# A minibinder against an AbiEii/AbiGii toxin family protein

The binder covers a patch of phenylalanine, methionine and proline side chains, bordered by polar loops and basic residues. This surface belongs to a bacterial nucleotidyl transferase of the AbiEii/AbiGii toxin family. All structures and effects on binding described here come from computation, not experiment.

Target sequence: MTNKTKFDLIRSYHLPHGDYAITGSGPMGIRGLRTIGDIDIIVSQTLWTQLAETYGISESNSVQKIISPDKEIEFFCEESFPSDPEKPTVSEMIASADFIDELSFVTLEHVLYFKRKMARPKDLEDIALIETWLENDDQA

Starting binder, 67 residues: MKTQLEQLLDFLRENSDYPYPSSVFATYKYYKKNPDKVKKYIEENFPEEDQEEVEYELEDFFDHLPY

Each round alters the current lead, initially the starting binder, and is judged against it.

1. Y28F and P66Y alter a helix 2 tyrosine lying against target M118 and R120, and a tail proline resting on target F76 and F81. The pair is predicted to be harmful and is dropped. The variant cannot be placed reliably, so the lost hydroxyl and the bulkier, less constrained tail both remain suspects.

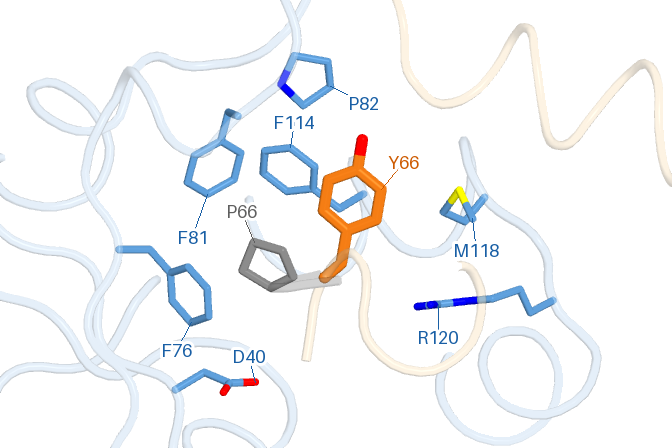
P66Y, overlaid on the starting pose near target F76, F81 and M118, with the old side chain gray, the new one orange and the target blue. Each close-up shows one of several predicted models, with close polar atoms joined by dashes; only those that persist from model to model count as bonds in the text.

2. V24H replaces a helix 2 valine touching target P82, while Y41F alters a helix 3 residue with no lasting target contact. The result is predicted to be harmless but no improvement, so the current lead stays. H24 only grazes target N61, P82 and M118, and binder L65 loses its contact with target M118.

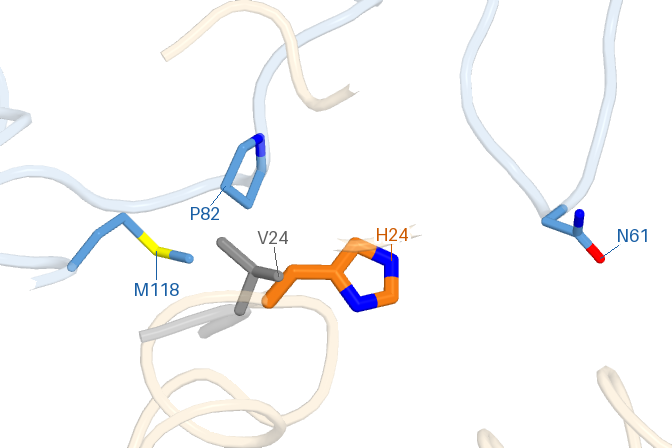
V24H beside target N61, P82 and M118.

3. V24E changes the same valine, and Y67F changes the terminal residue, which sits among target F81, P82, F114 and M118. Together they are predicted to be helpful, and both are kept. The contacts persist, including the backbone hydrogen bond from position 67 to target R120. Phenylalanine may suit this greasy patch better, or glutamate may complement the basic residues nearby.

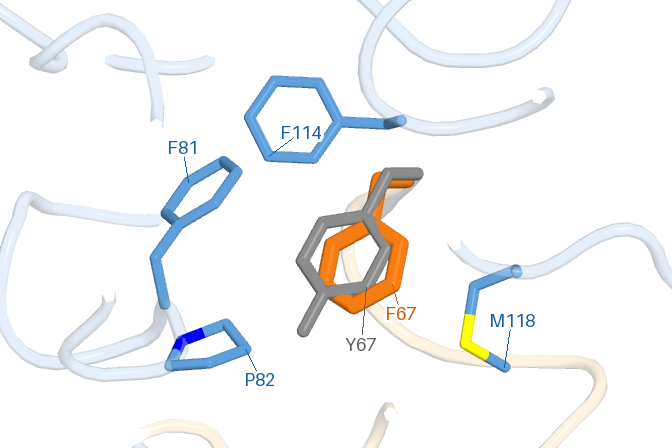
Y67F among target F81, P82, F114 and M118.

4. E6Y replaces a helix 1 glutamate that brushes target N61 and S62, and P21H a loop proline with no steady partner. This is predicted to be very harmful, and no convincing complex forms. The proline may shape the loop before helix 2, though the added tyrosine could equally be responsible.

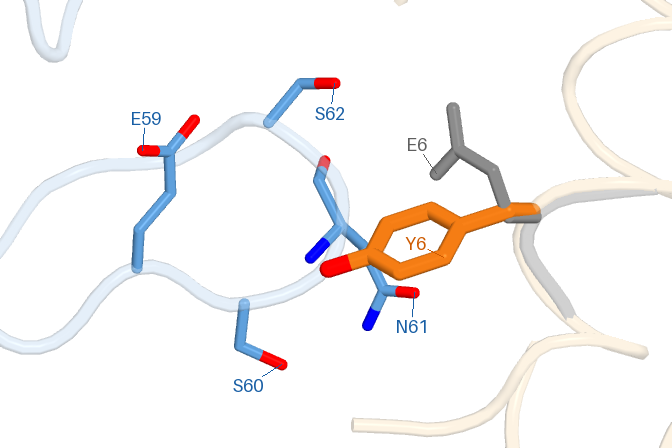
E6Y, overlaid on the current lead's pose near target E59, S60, N61 and S62.

5. In helix 4, F61Y alters a ring against target N61 and V63, and D63E a residue whose backbone bonds to target K122. The combination is predicted to be harmful. Yet Y61 keeps its neighbours, and E63 adds packing and a salt bridge with that lysine. The contacts do not explain the loss, although partly burying a hydroxyl might.

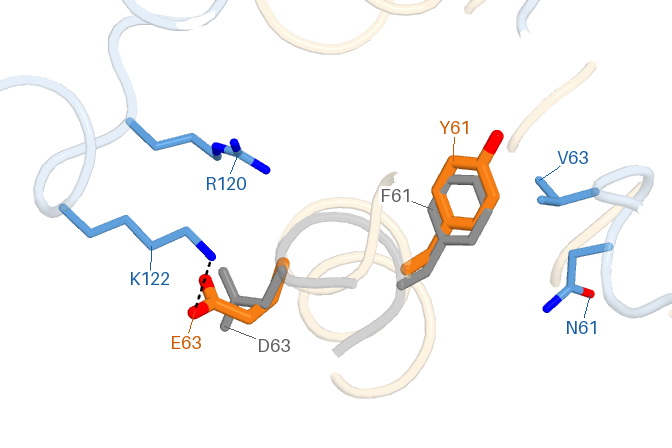
F61Y and D63E with target N61, V63, R120 and K122.

6. E6I and D63F put hydrophobic groups in place of the acids near target N61 and K122, respectively. They are predicted to be strongly harmful, leaving the binder without a dependable placement. These polar margins may offer greasy side chains little in return.

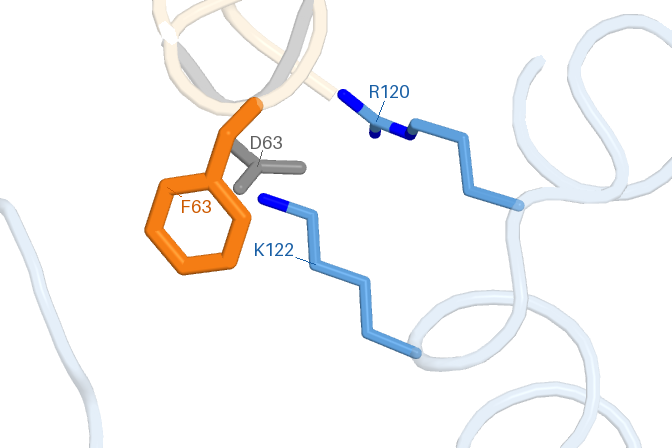
D63F near target R120 and K122.

7. R13Y changes a helix 1 arginine skimming target N61 and S62, and F61S changes the ring on target N61 and V63. The prediction is severe harm, with no clear binding arrangement. Lost aromatic packing is a plausible cause, but neither change is tested alone.

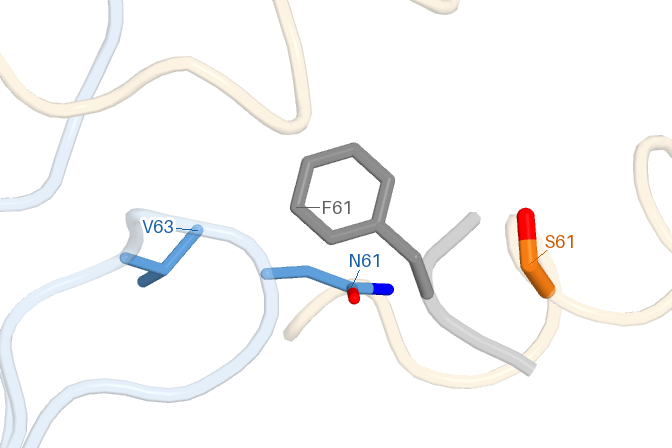
F61S beside target N61 and V63.

8. L5E replaces a helix 1 leucine against target N61, and F62P a helix 4 residue whose backbone bonds to target R120. This pair is predicted to be very harmful, and the docking becomes uncertain. Proline may distort the helix, and a charge may substitute poorly for leucine.

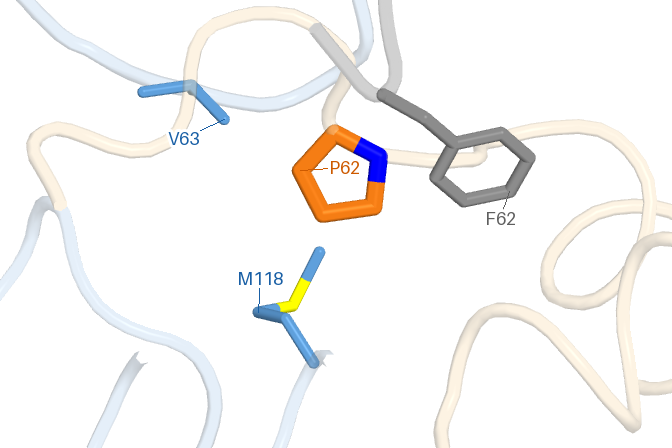
F62P near target V63 and M118.

9. F62Y, on its own, adds a hydroxyl at that same position beside target R120. It is predicted to be helpful and joins the current lead. The backbone hydrogen bond remains and no new contact appears, so the reason is unclear. Tyrosine may simply suit a partly exposed site.

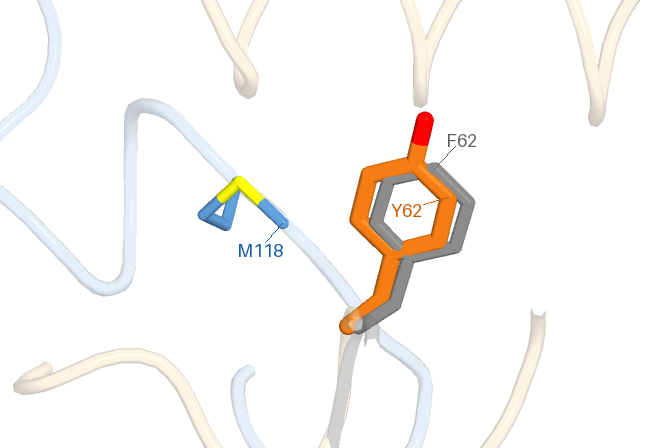
F62Y near target M118.

10. F25Y and K29Y both fall in helix 2, where F25 nestles among target P82, D84, F114, K117 and M118, and K29 has no regular partner. They are predicted to be highly harmful, giving no trustworthy complex. A hydroxyl may fit badly in the site around F25, though K29Y could contribute.

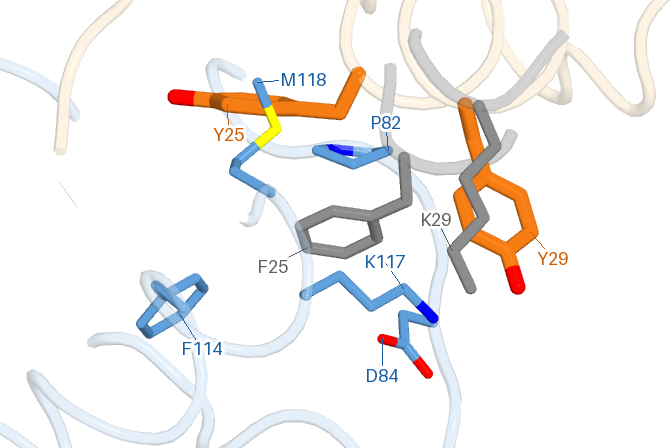
F25Y and K29Y with target P82, D84, F114, K117 and M118.

11. E24N removes the charge beside target P82, while F67Y restores the terminal tyrosine in the hydrophobic patch. The modelled effect is harmful. N24 only brushes target V63, P82 and M118, Y67 keeps the same contacts, and binder Y20 gains one with target D84. This agrees with round 3, again without separating the two positions.

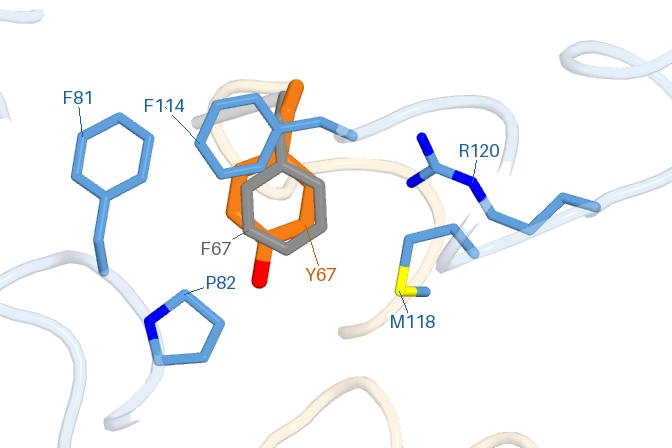
F67Y among target F81, P82, F114, M118 and R120.

12. Y20H changes a loop tyrosine lying on target P85, and F25Y again changes the ring against target F114 and M118. The pair is predicted to be very harmful, with no settled placement. Both variants carrying F25Y fare badly, which casts suspicion on the hydroxyl without isolating it.

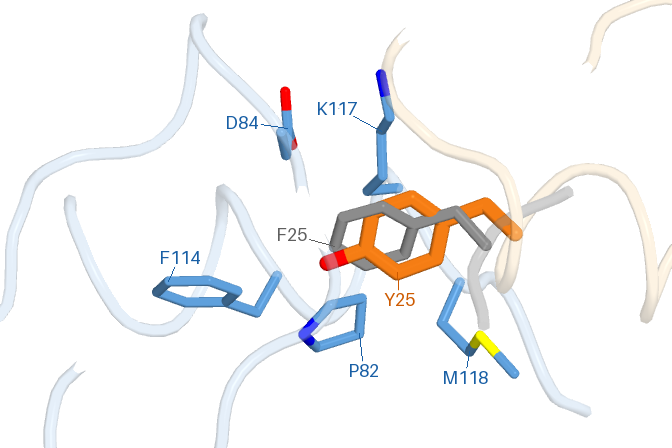
F25Y among target P82, D84, F114, K117 and M118.

13. L9R replaces a helix 1 leucine touching target N61, and F25V shrinks the side chain between target P82 and M118. Together they are predicted to be severely harmful, and the binding mode is unresolved. Either change could remove useful nonpolar packing.

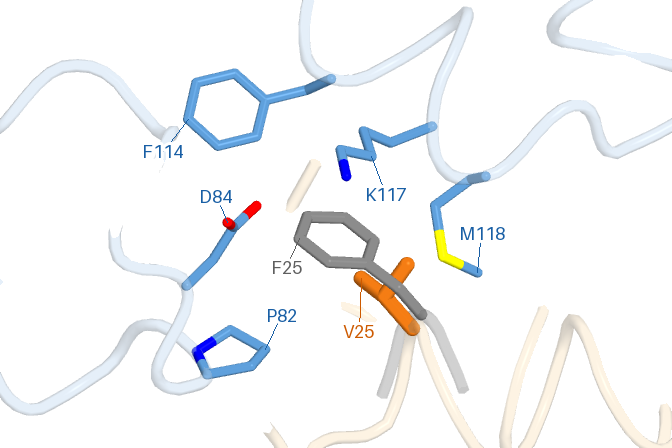
F25V with target P82, D84, F114, K117 and M118.

14. E6A trims the glutamate grazing target N61, and S23H enlarges a loop serine lightly touching target P82 and S83. This is predicted to be harmful. A6 remains marginal, while H23 lies against target S83 and hydrogen bonds to its backbone. The added contacts leave the loss unexplained.

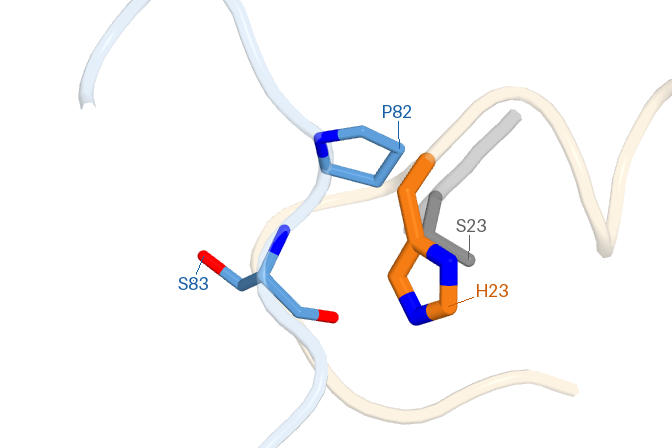
S23H beside target P82 and S83.

15. S23F alone puts a phenyl ring at that serine's position next to target P82 and S83. It is predicted to be very harmful, and no credible complex emerges. A large nonpolar group probably fits poorly where these two loops meet.

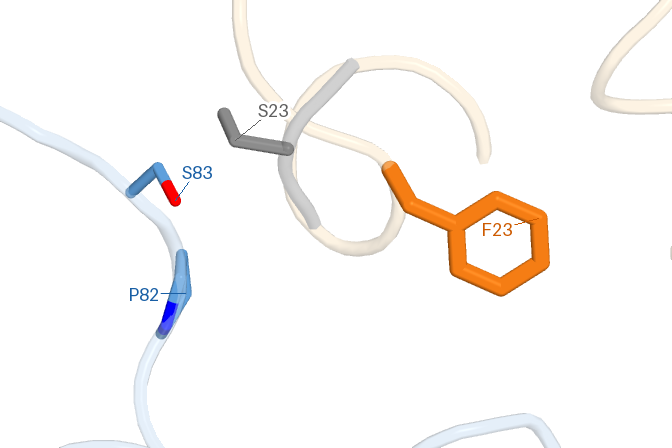
S23F beside target P82 and S83.

16. F25V, now by itself, removes the ring that reaches from target P82 to F114 and M118. The change is predicted to be strongly harmful, enough alone to leave the binder unplaced. Valine is probably too short to fill the site, and it is also less comfortable in a helix.

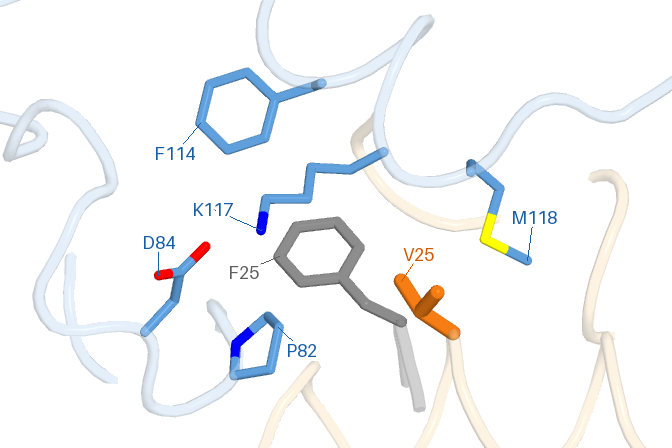
F25V facing target P82, D84, F114, K117 and M118.

17. E6R and S23N alter two residues with only glancing contacts, to target N61 and to target P82 and S83, respectively. They are predicted to be helpful and are carried forward. R6 hydrogen bonds to target S62, and N23 to target D84. Binder P21 also settles against target S83, which forms a backbone-to-backbone hydrogen bond with binder S22. Better polar pairing at either edge could account for the gain.

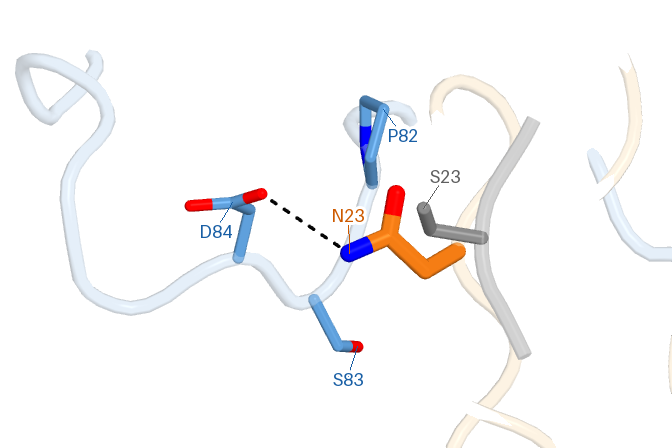
S23N with target P82, S83 and D84.

18. L5A shortens the leucine on target N61, and F25D puts an acid in place of the ring, whose neighbours now include target Y113. Predicted to be very harmful, the pair yields no reliable complex. Aspartate would lose packing and bring charge into a largely nonpolar site, though L5A may share the blame.

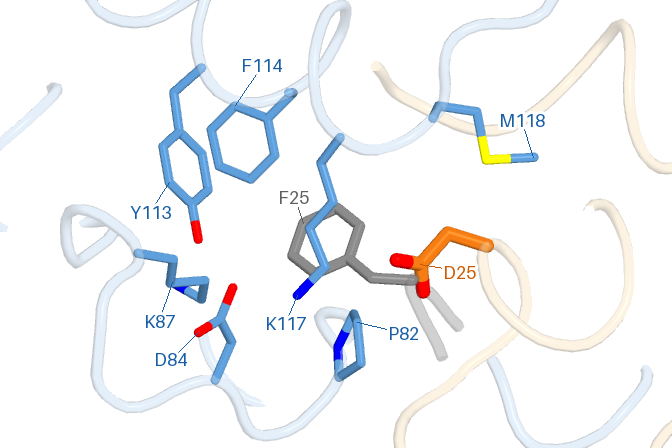
F25D among target P82, D84, Y113, F114, K117 and M118.

19. S22N changes the loop serine whose backbone pairs with target S83, and K32R a helix 2 lysine without a stable contact. The combination is predicted to be helpful, and both are kept. N22 preserves the backbone pairing, R32 hydrogen bonds to the backbone of target M118, and binder R6 now leans on target N61. Arginine's reach may explain the gain, but asparagine could also favor the loop's shape.

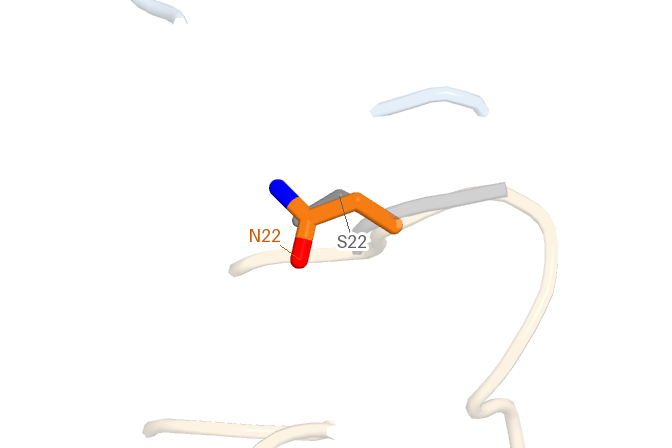
S22N in the binder, with no target residue close enough to be drawn.

The best design comes from round 19. It carries E6R, S22N, S23N, V24E, K32R, F62Y and Y67F, and is predicted to bind far better than the start, with a confidently modelled interface.

Final sequence: MKTQLRQLLDFLRENSDYPYPNNEFATYKYYRKNPDKVKKYIEENFPEEDQEEVEYELEDFYDHLPF

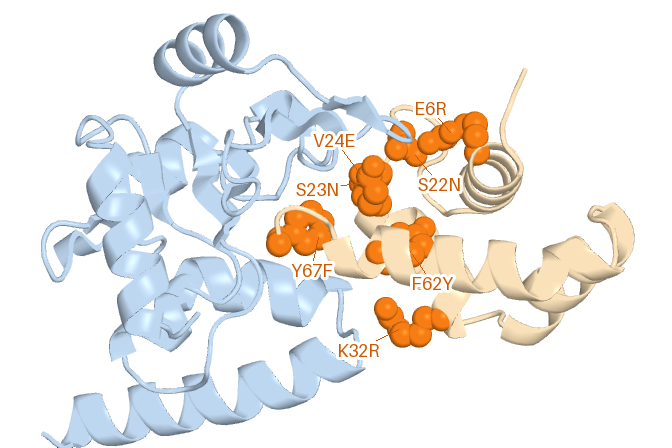
The final complex, with the target pale blue, the binder pale orange and side chains that differ from the start as orange spheres.

The predictions favor an aromatic centre, with binder F25 and F67 sharing target P82, F114 and M118. The evidence is firmest for F25, since valine alone is very harmful and every variant with tyrosine or aspartate there also fares badly. Around this centre, Y28 covers target M118 and R120, P66 meets target F76, S80 and F81, and L5, L9 and F61 gather at target N61. These look worth preserving, although each is changed only in a pair. Position 62 favors tyrosine over phenylalanine, and the backbones of Y62, D63 and F67 hold target R120 and K122.

At the rim, the predictions favor polar side chains: asparagines at 22 and 23 along target S83 and D84, glutamate at 24 beside target P82, and arginines at 6 and 32, which in the final model reach the backbones of target N61 and M118. All arrive in pairs, so their individual worth is uncertain. The models argue against a bulky ring at 23 and, less directly, against proline in helix 4, losing P21, or hydrophobic groups at 6 and 63. An extra salt bridge or hydrogen bond does not by itself ensure better predicted binding.